The starting design was a nanobody (VHH) directed at a STAS/SEC14 domain-containing protein from Sphingobium.

Target sequence: MDKFDIVTEPAYKLIRATLSGFFDGATVAQFGRAVQMASAGMGCQSGEHLLLVDTTRCALQAQDVVGAFQALITDSPLKSKRIAIVTGSSLSRMQVRRILVRDQAMMFDNAADAEQWVLTGTLGAQAA

Starting nanobody: EVQLVESGGGLVQAGGSLRLSCVASGIGGSIKYMAWYRQPPGNERDWVATIFGSVEMYADSVKGRFTVSRDNAKNTLYLQMNSLEPEDTATYYCWDMFTDIWGQGTLVTVSS

Computed backbone of the complex, before any changes:
């Protein structure tokens, strides 16, 4: 079974990704490429696609994997306009915080808030 | 457009070493985000190693024996293979992640 799944909504230039399990050097590369292909397939230039990533089914990742995800965010040719990451645990939030080195990347504890922010750039009502 | 050319393959005895090269040419090839794969005879391509900027990751089967490196001045990715085993026999390919371009491959045969 794949470690990730990607669905696009071209009307919004949105890429929805669901990540699960443990990643290694092959699967991080495959994910990074899949996001780039999805963006290009929607006709996006750098800075145009929106990226919503659900990591609630991920295990904690090895340190080199965290570094690889961070590199993808900073160095991918087609940059995201905004990245919203949905996290499931306080430990996974710590890893995601280390990955999120851009000012248009945020993490959320629920999908509804993440979706609102990624689509609009505005924060909704704060979830309890 | 990136073009990738592997070299350095050949016949080597078990326990020996080889260094593979992958020369990238073309528009600003992203030598920083590349991988080595190998295809054993009659089998599917297996991941060997990935370089993500400064991060290097290896398949369990090659950890401690193989090292990936690069020379930015020569736009070349290397795979140093030590303590080779017959199970390492395969065609080795380099792959550029962002362009999805593969090299033509270089054959490594490890004899017992």
């Amino acid at each position: 079974m794949d470690k990730f799944d990607i669905v696009t909504e071209p009307a919004y230039k949105l890429i929805r990704a669901t990540l699960s399990g443990f990643f290694d050097g092959a699967t991080v590369a495959q994910f990074g490429r899949a996001v780039q292909m999805a963006s290009a397939g929607m006709g996006c230039q750098s800075g145009e696609h929106l990226l919503l990533v659900d990591t609630t089914r991920c295990a904690l990742q090895a340190q080199d994997v965290v570094g690889a995800f961070q590199a993808l965010i900073t160095d991918s040719p087609l940059k995201s306009k905004r990245i919203a990451i949905v996290t499931g645990s306080s430990l996974s939030r710590m890893q995601v915080r280390r990955i999120l080195v851009r000012d248009q990347a945020m993490m959320f504890d629920n999908a509804a808030d993440a979706e609102q922010w990624v689509l609009t750039g505005t924060l909704g009502a704060q979830a309890a | 457009e990136v073009q990738l050319v592997e070299s350095g393959g050949g016949l080597v005895q078990a326990g020996g070493s080889l260094r593979l090269s992958c020369v990238a040419s073309g528009i600003g090839g992203s030598i920083k985000y590349m991988a080595w794969y190998r295809q054993p005879p009659g089998n599917e391509r297996d991941w060997v190693a990935t370089i993500f900027g400064s991060v290097e990751m290896y398949a369990d089967s090659v950890k401690g024996r193989f090292t990936v490196s690069r020379d930015n001045a020569k736009n070349t990715l290397y795979l140093q293979m030590n303590s080779l085993e017959p199970e390492d026999t395969a065609t080795y390919y380099c792959w550029d992640m962002f362009t999805d371009i593969w090299g033509q491959g270089t054959l490594v045969t490890v004899s017992s």

The structures and binding outcomes described here were all predicted by computer, not measured. Numbering runs sequentially along each chain and follows no antibody convention.

The nanobody lay across two helical stretches of the target and their neighboring loops. Its F52, in CDR2, covered the target's V28, A29, A68 and L72, while framework W47 and the CDR2 residues T50 and M57 gathered around target G25. From CDR1, Y33 hydrogen-bonded to target D75. In CDR3, W95 and M97 rested on target A29, F98 reached target Q36, S76 and P77, and D100 formed a salt bridge with target R33. Each step was built on the incumbent, the best design up to that point.

## Step 1: Y33->R/T50->M

The binder's Y33 lay against target D75 and hydrogen-bonded to it, and its T50 bonded to the backbone of target G25. The double variant was predicted to bind about as strongly as the starting design, which remained the incumbent.

The arginine bonded to the backbone of target A71 and D75. The methionine gave up the threonine's hydrogen bond but touched target G25 and A29. Gains and losses may have cancelled, though neither replacement was tested alone.

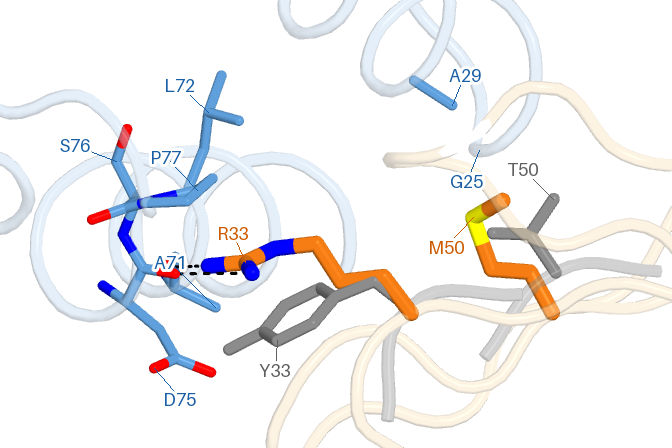
Y33->R/T50->M near target G25, A29, A71 and D75, with old side chains in gray, new ones in orange and target residues in blue. Only one of the repeated predictions is pictured each time, with dashes for its possible hydrogen bonds; the discussion ignores those that don't recur across predictions.

## Step 2: T99->S

T99, in the binder's CDR3, only grazed target R33. In silico, T99->S raised affinity for the target, and it was carried forward.

Serine made just as little contact. Elsewhere, binder Y33 gained a hydrogen bond to the backbone of target A71, and binder T50 eased off target G25. Removing a methyl group may have let the loop settle differently, but the local contacts did not explain the gain.

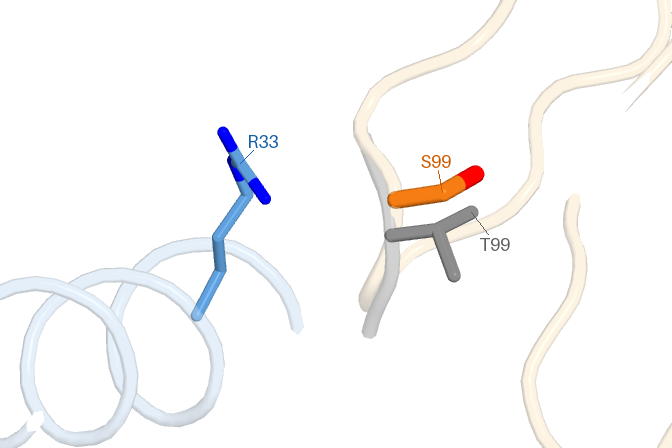
T99->S beside target R33.

## Step 3: E56->P

The binder's E56, in CDR2, had no consistent contact with the target. E56->P was likely neutral for binding and was not kept.

Proline made no lasting contact either. The position apparently contributed little, since it tolerated both the loss of a charge and a more constrained backbone.

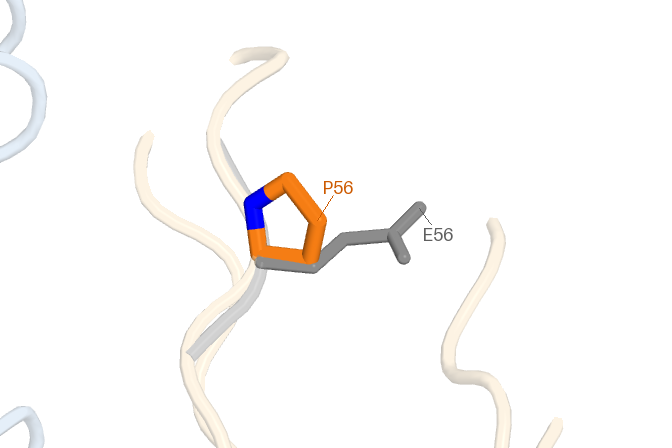
E56->P, with no target residue near enough to be drawn.

## Step 4: F52->W

In the incumbent, F52 sat against target G25, V28, A29, A68 and L72. The tryptophan variant was predicted to be much the weaker binder.

The indole kept target V28, A29 and L72 and reached A71, but left G25 and A68. Binder Y33 also lost its hold on target A71. The larger ring probably fitted this patch poorly and crowded out the tyrosine.

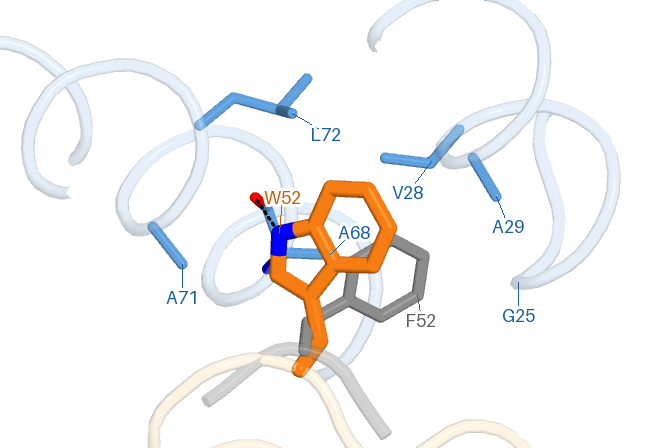
F52->W among target G25, V28, A29, A68, A71 and L72.

## Step 5: F52->K

Here lysine replaced the same binder phenylalanine, on the patch around target V28, A68 and L72. Modelled affinity fell sharply.

The variant could not be placed reliably on the target. A charged amine would find little to pair with among these nonpolar side chains. With the tryptophan result, this suggested that the site selected for both shape and hydrophobicity.

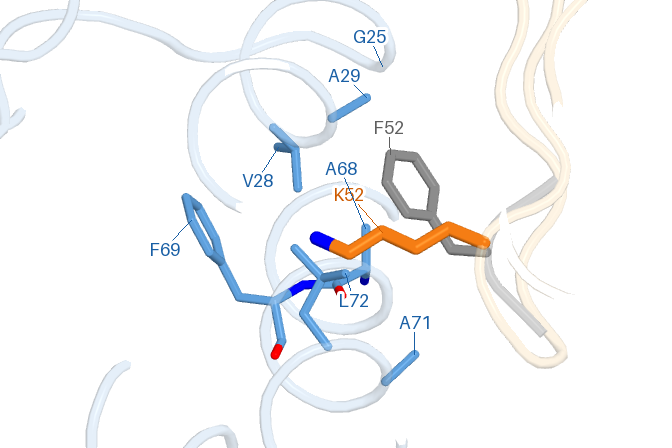
F52->K, overlaid on the earlier design's pose, near target V28, A29, A68 and L72.

## Step 6: D100->S

The binder's D100 lay against target R33 and formed a salt bridge with it. Relative to the incumbent, D100->S was predicted to be detrimental to binding.

Serine still touched the arginine, but the salt bridge was gone and several CDR1 and CDR2 contacts shifted. The shorter, uncharged side chain was presumably a poorer partner for the guanidinium group.

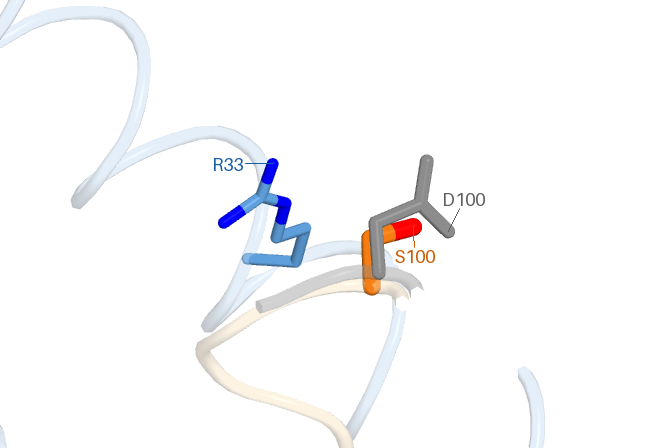
D100->S next to target R33.

## Step 7: W95->D

The binder's W95 rested on target A29 and R33. The aspartate variant came out far weaker in the prediction.

No dependable binding pose emerged. An acid near an arginine might look attractive, but it removed a broad nonpolar surface, which probably covered the alanine and the arginine's aliphatic stem.

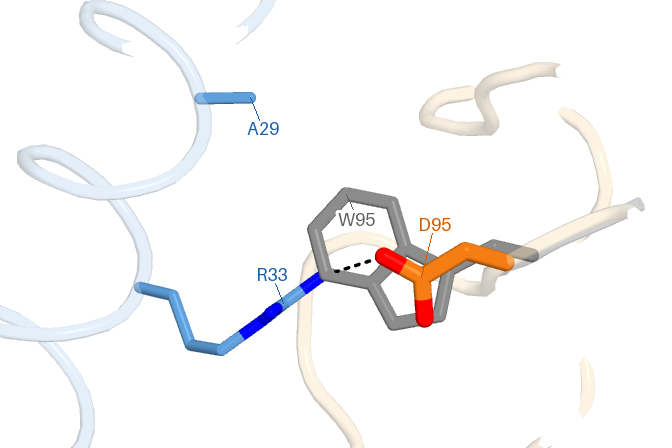
W95->D near target A29 and R33.

## Step 8: M57->V/D100->N

The binder's M57 touched target D24, G25, D64 and V65, and its D100 held the salt bridge to target R33. In silico, the pair raised affinity, and both replacements joined T99->S in the new incumbent.

Valine kept only target G25 and D64, and asparagine lay against target R33 without the salt bridge. Binder K32 gained a salt bridge to target D75. Binder Y33 traded its earlier bond to D75 for one to that residue's backbone, and reached target S76. Better seating of CDR1 may have been responsible, but the credit could not be divided between the replacements.

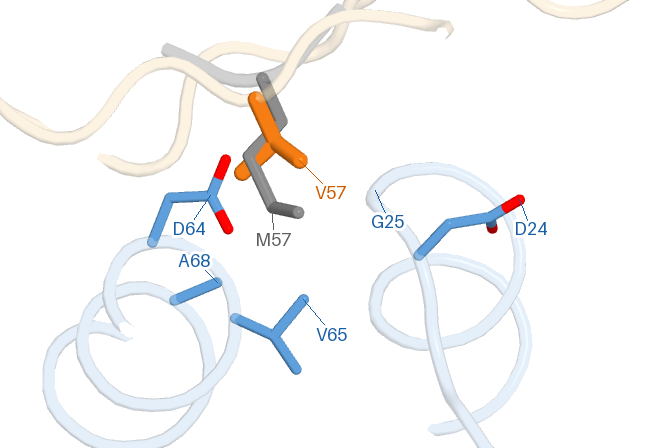
M57->V near target D24, G25, D64, V65 and A68.

## Step 9: N100->W

The binder's newly installed N100 contacted only target R33. N100->W was expected to be strongly detrimental to binding.

Tryptophan still lay on the arginine, but the backbone hydrogen bonds from binder M97 to target R33 and from binder F98 to target Q36 disappeared. Its bulk probably pushed CDR3 out of register.

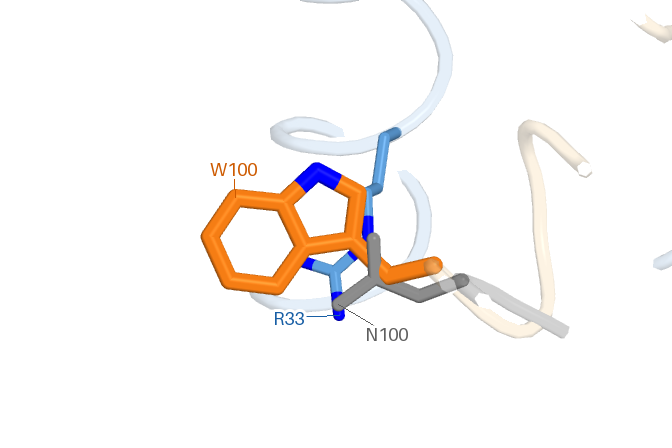
N100->W against target R33.

## Step 10: V57->H

The binder's V57 rested on target G25 and D64. The histidine variant was computed to bind far more weakly than the incumbent.

Its position on the target was uncertain. Methionine and valine had both been accommodated here, so a rigid, polar ring may have suited this close approach to a glycine less well than an aliphatic side chain.

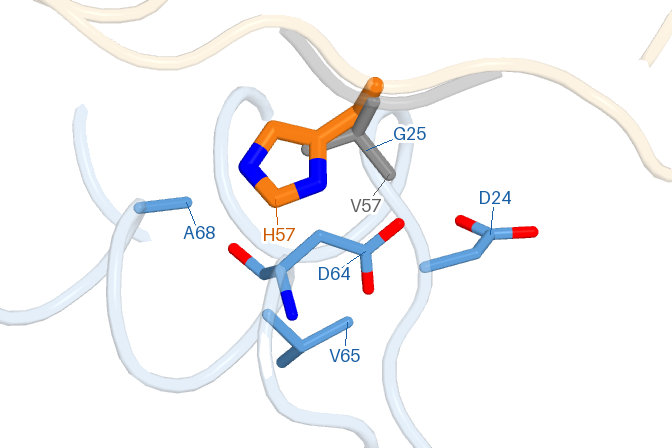
V57->H, superimposed on the earlier design's pose, near target D24, G25, D64 and V65.

## Step 11: N100->L

Leucine took the place of the binder's asparagine against target R33. Predicted affinity dropped steeply.

No trustworthy pose was found. Leucine is close to asparagine in shape but cannot hydrogen-bond through its side chain, which suggested that polarity mattered here as well as size.

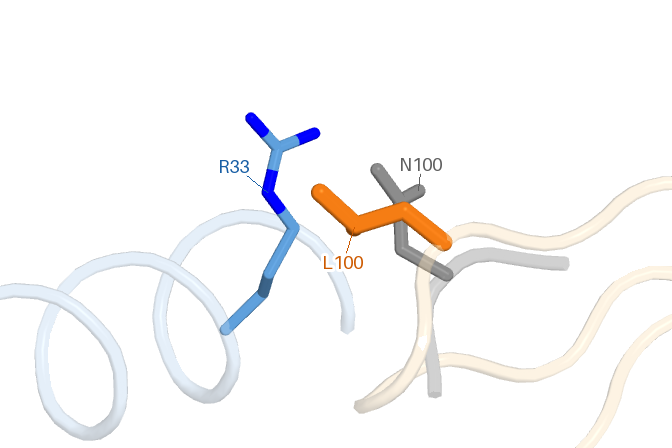
N100->L beside target R33.

## Step 12: F98->G

The binder's F98 spread over target Q36, S76, P77 and L78, and made a backbone hydrogen bond to Q36. F98->G was likely to be very damaging to binding.

Glycine retained none of that packing, making only a backbone bond to target R33, and the salt bridge from binder K32 to target D75 was lost. The ring seemed to anchor CDR3 between the target's helix and loop, and glycine's flexibility may have compounded its removal.

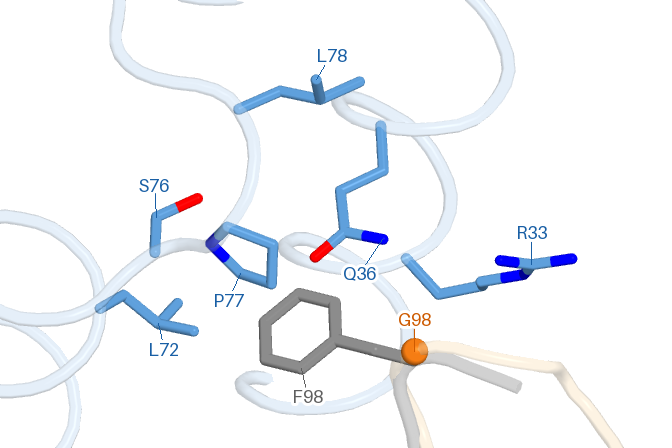
F98->G near target R33, Q36, S76, P77 and L78.

## Step 13: V57->H/M97->F

Binder V57 touched target G25 and D64, while binder M97 lay on target A29 and R33, with a backbone hydrogen bond to the latter. This variant was predicted to be a much weaker binder.

It had no well-defined pose. V57->H had done the same by itself, so the step said little about phenylalanine at position 97.

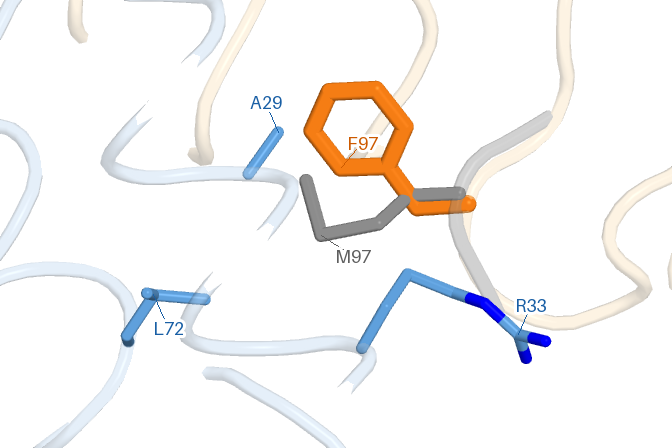
M97->F, laid over the earlier design's pose, near target A29, R33 and L72.

## Step 14: N100->Q

This replacement lengthened the binder's amide against target R33 by one methylene. In silico, it lowered affinity by a wide margin.

Glutamine did gain a hydrogen bond to the arginine, but binder M97 lost its backbone bond to that same residue, as it had with tryptophan at 100. The extra reach may have drawn the arginine away from a more useful arrangement.

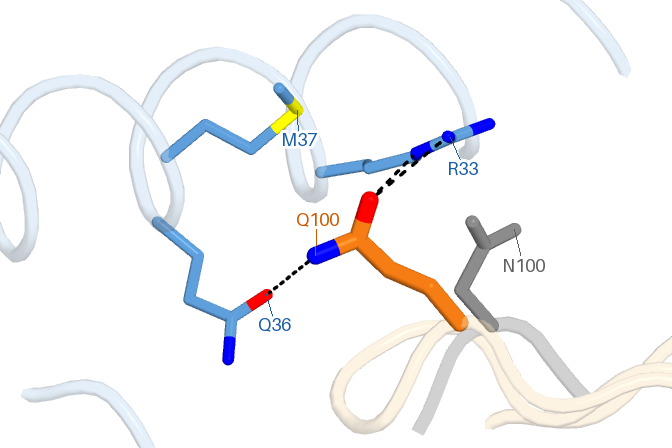
N100->Q near target R33, Q36 and M37.

## Step 15: Y33->N/M97->Q

The binder's Y33 bonded to the backbone of target A71 and D75 and leaned on L72, D75 and S76. Its M97 lay on target A29 and R33. Together, the replacements were predicted to be highly detrimental.

Glutamine preserved the methionine's contacts, whereas asparagine merely brushed target L72, and binder F98 slipped off target L78. The contacts pointed to the missing tyrosine, although a cost from the more polar residue at 97 could not be excluded.

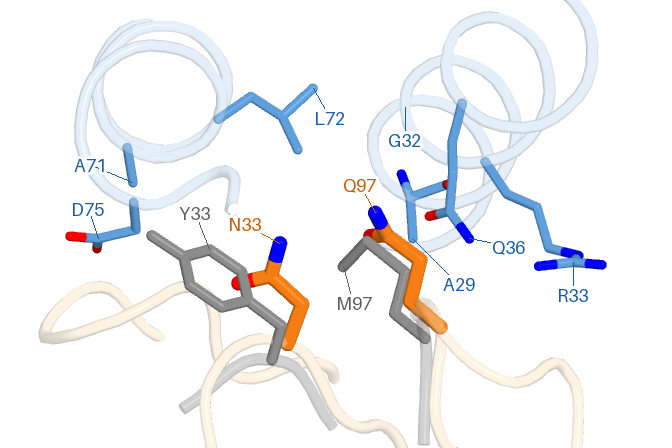
Y33->N/M97->Q near target A29, R33, A71, L72 and D75.

## Step 16: Y33->Q/N100->S

Binder Y33 spanned target A71, L72, D75 and S76, and binder N100 lay against target R33. The variant was modelled as a weaker binder than the incumbent.

Glutamine kept only the bond to the backbone of target A71, while serine still touched target R33. Binder K32 lost its salt bridge, and binder F98 lost its bond to target Q36 and its contact with L78. Either replacement could have contributed, as serine had already fared worse than aspartate at 100.

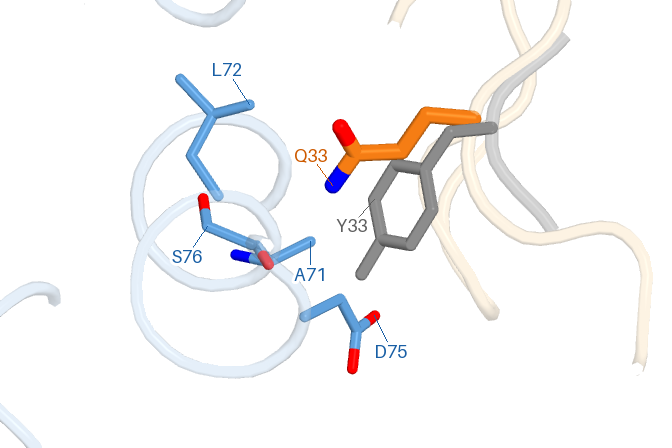
Y33->Q near target A71, L72, D75 and S76.

## The final design

The best design overall was the incumbent from step 8, carrying M57->V/T99->S/D100->N. It was predicted to bind far better than the start, with a confidently modelled interface.

Final nanobody: EVQLVESGGGLVQAGGSLRLSCVASGIGGSIKYMAWYRQPPGNERDWVATIFGSVEVYADSVKGRFTVSRDNAKNTLYLQMNSLEPEDTATYYCWDMFSNIWGQGTLVTVSS

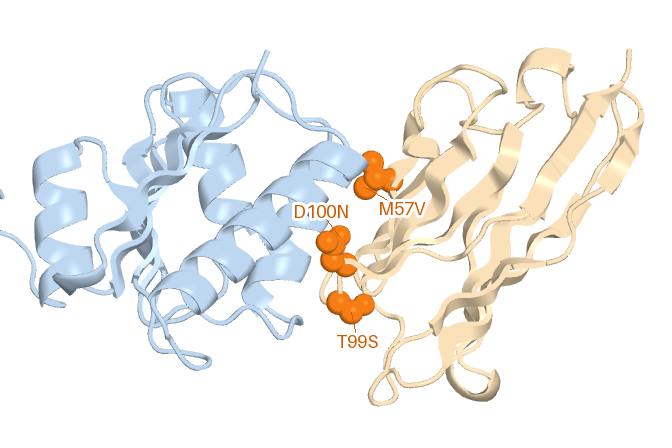
The whole final complex, with the target in pale blue, the binder in pale orange and the side chains that differ from the start as orange spheres.

## What this target wants

The predictions favored a nonpolar core of closely fitted aromatics: binder F52 on target V28, A29, A68 and L72, W95 on A29 and R33, and F98 on Q36 and the S76 to L78 loop. Binder M97 added packing and a backbone bond at target R33, and binder W47 and T50 covered target G25, though none of these was varied alone.

At the edge, the favored design met target D75 with binder K32 and Y33. Arginine at 33 was tolerated alongside T50->M, whereas both variants with an amide there lost predicted affinity. Binder position 57 suited an aliphatic residue, serine was preferred to threonine at 99, and 56 accepted proline. Position 100, facing target R33, did best with a compact polar side chain, aspartate or asparagine, and the salt bridge there was not essential.

The predictions argued against a charge at binder position 52 or 95, a larger ring at 52, glycine at 98, histidine at 57, and anything longer, greasier or smaller at 100. They also discouraged gaining a side-chain contact at the expense of the backbone hydrogen bonds that held CDR3 to target R33 and Q36.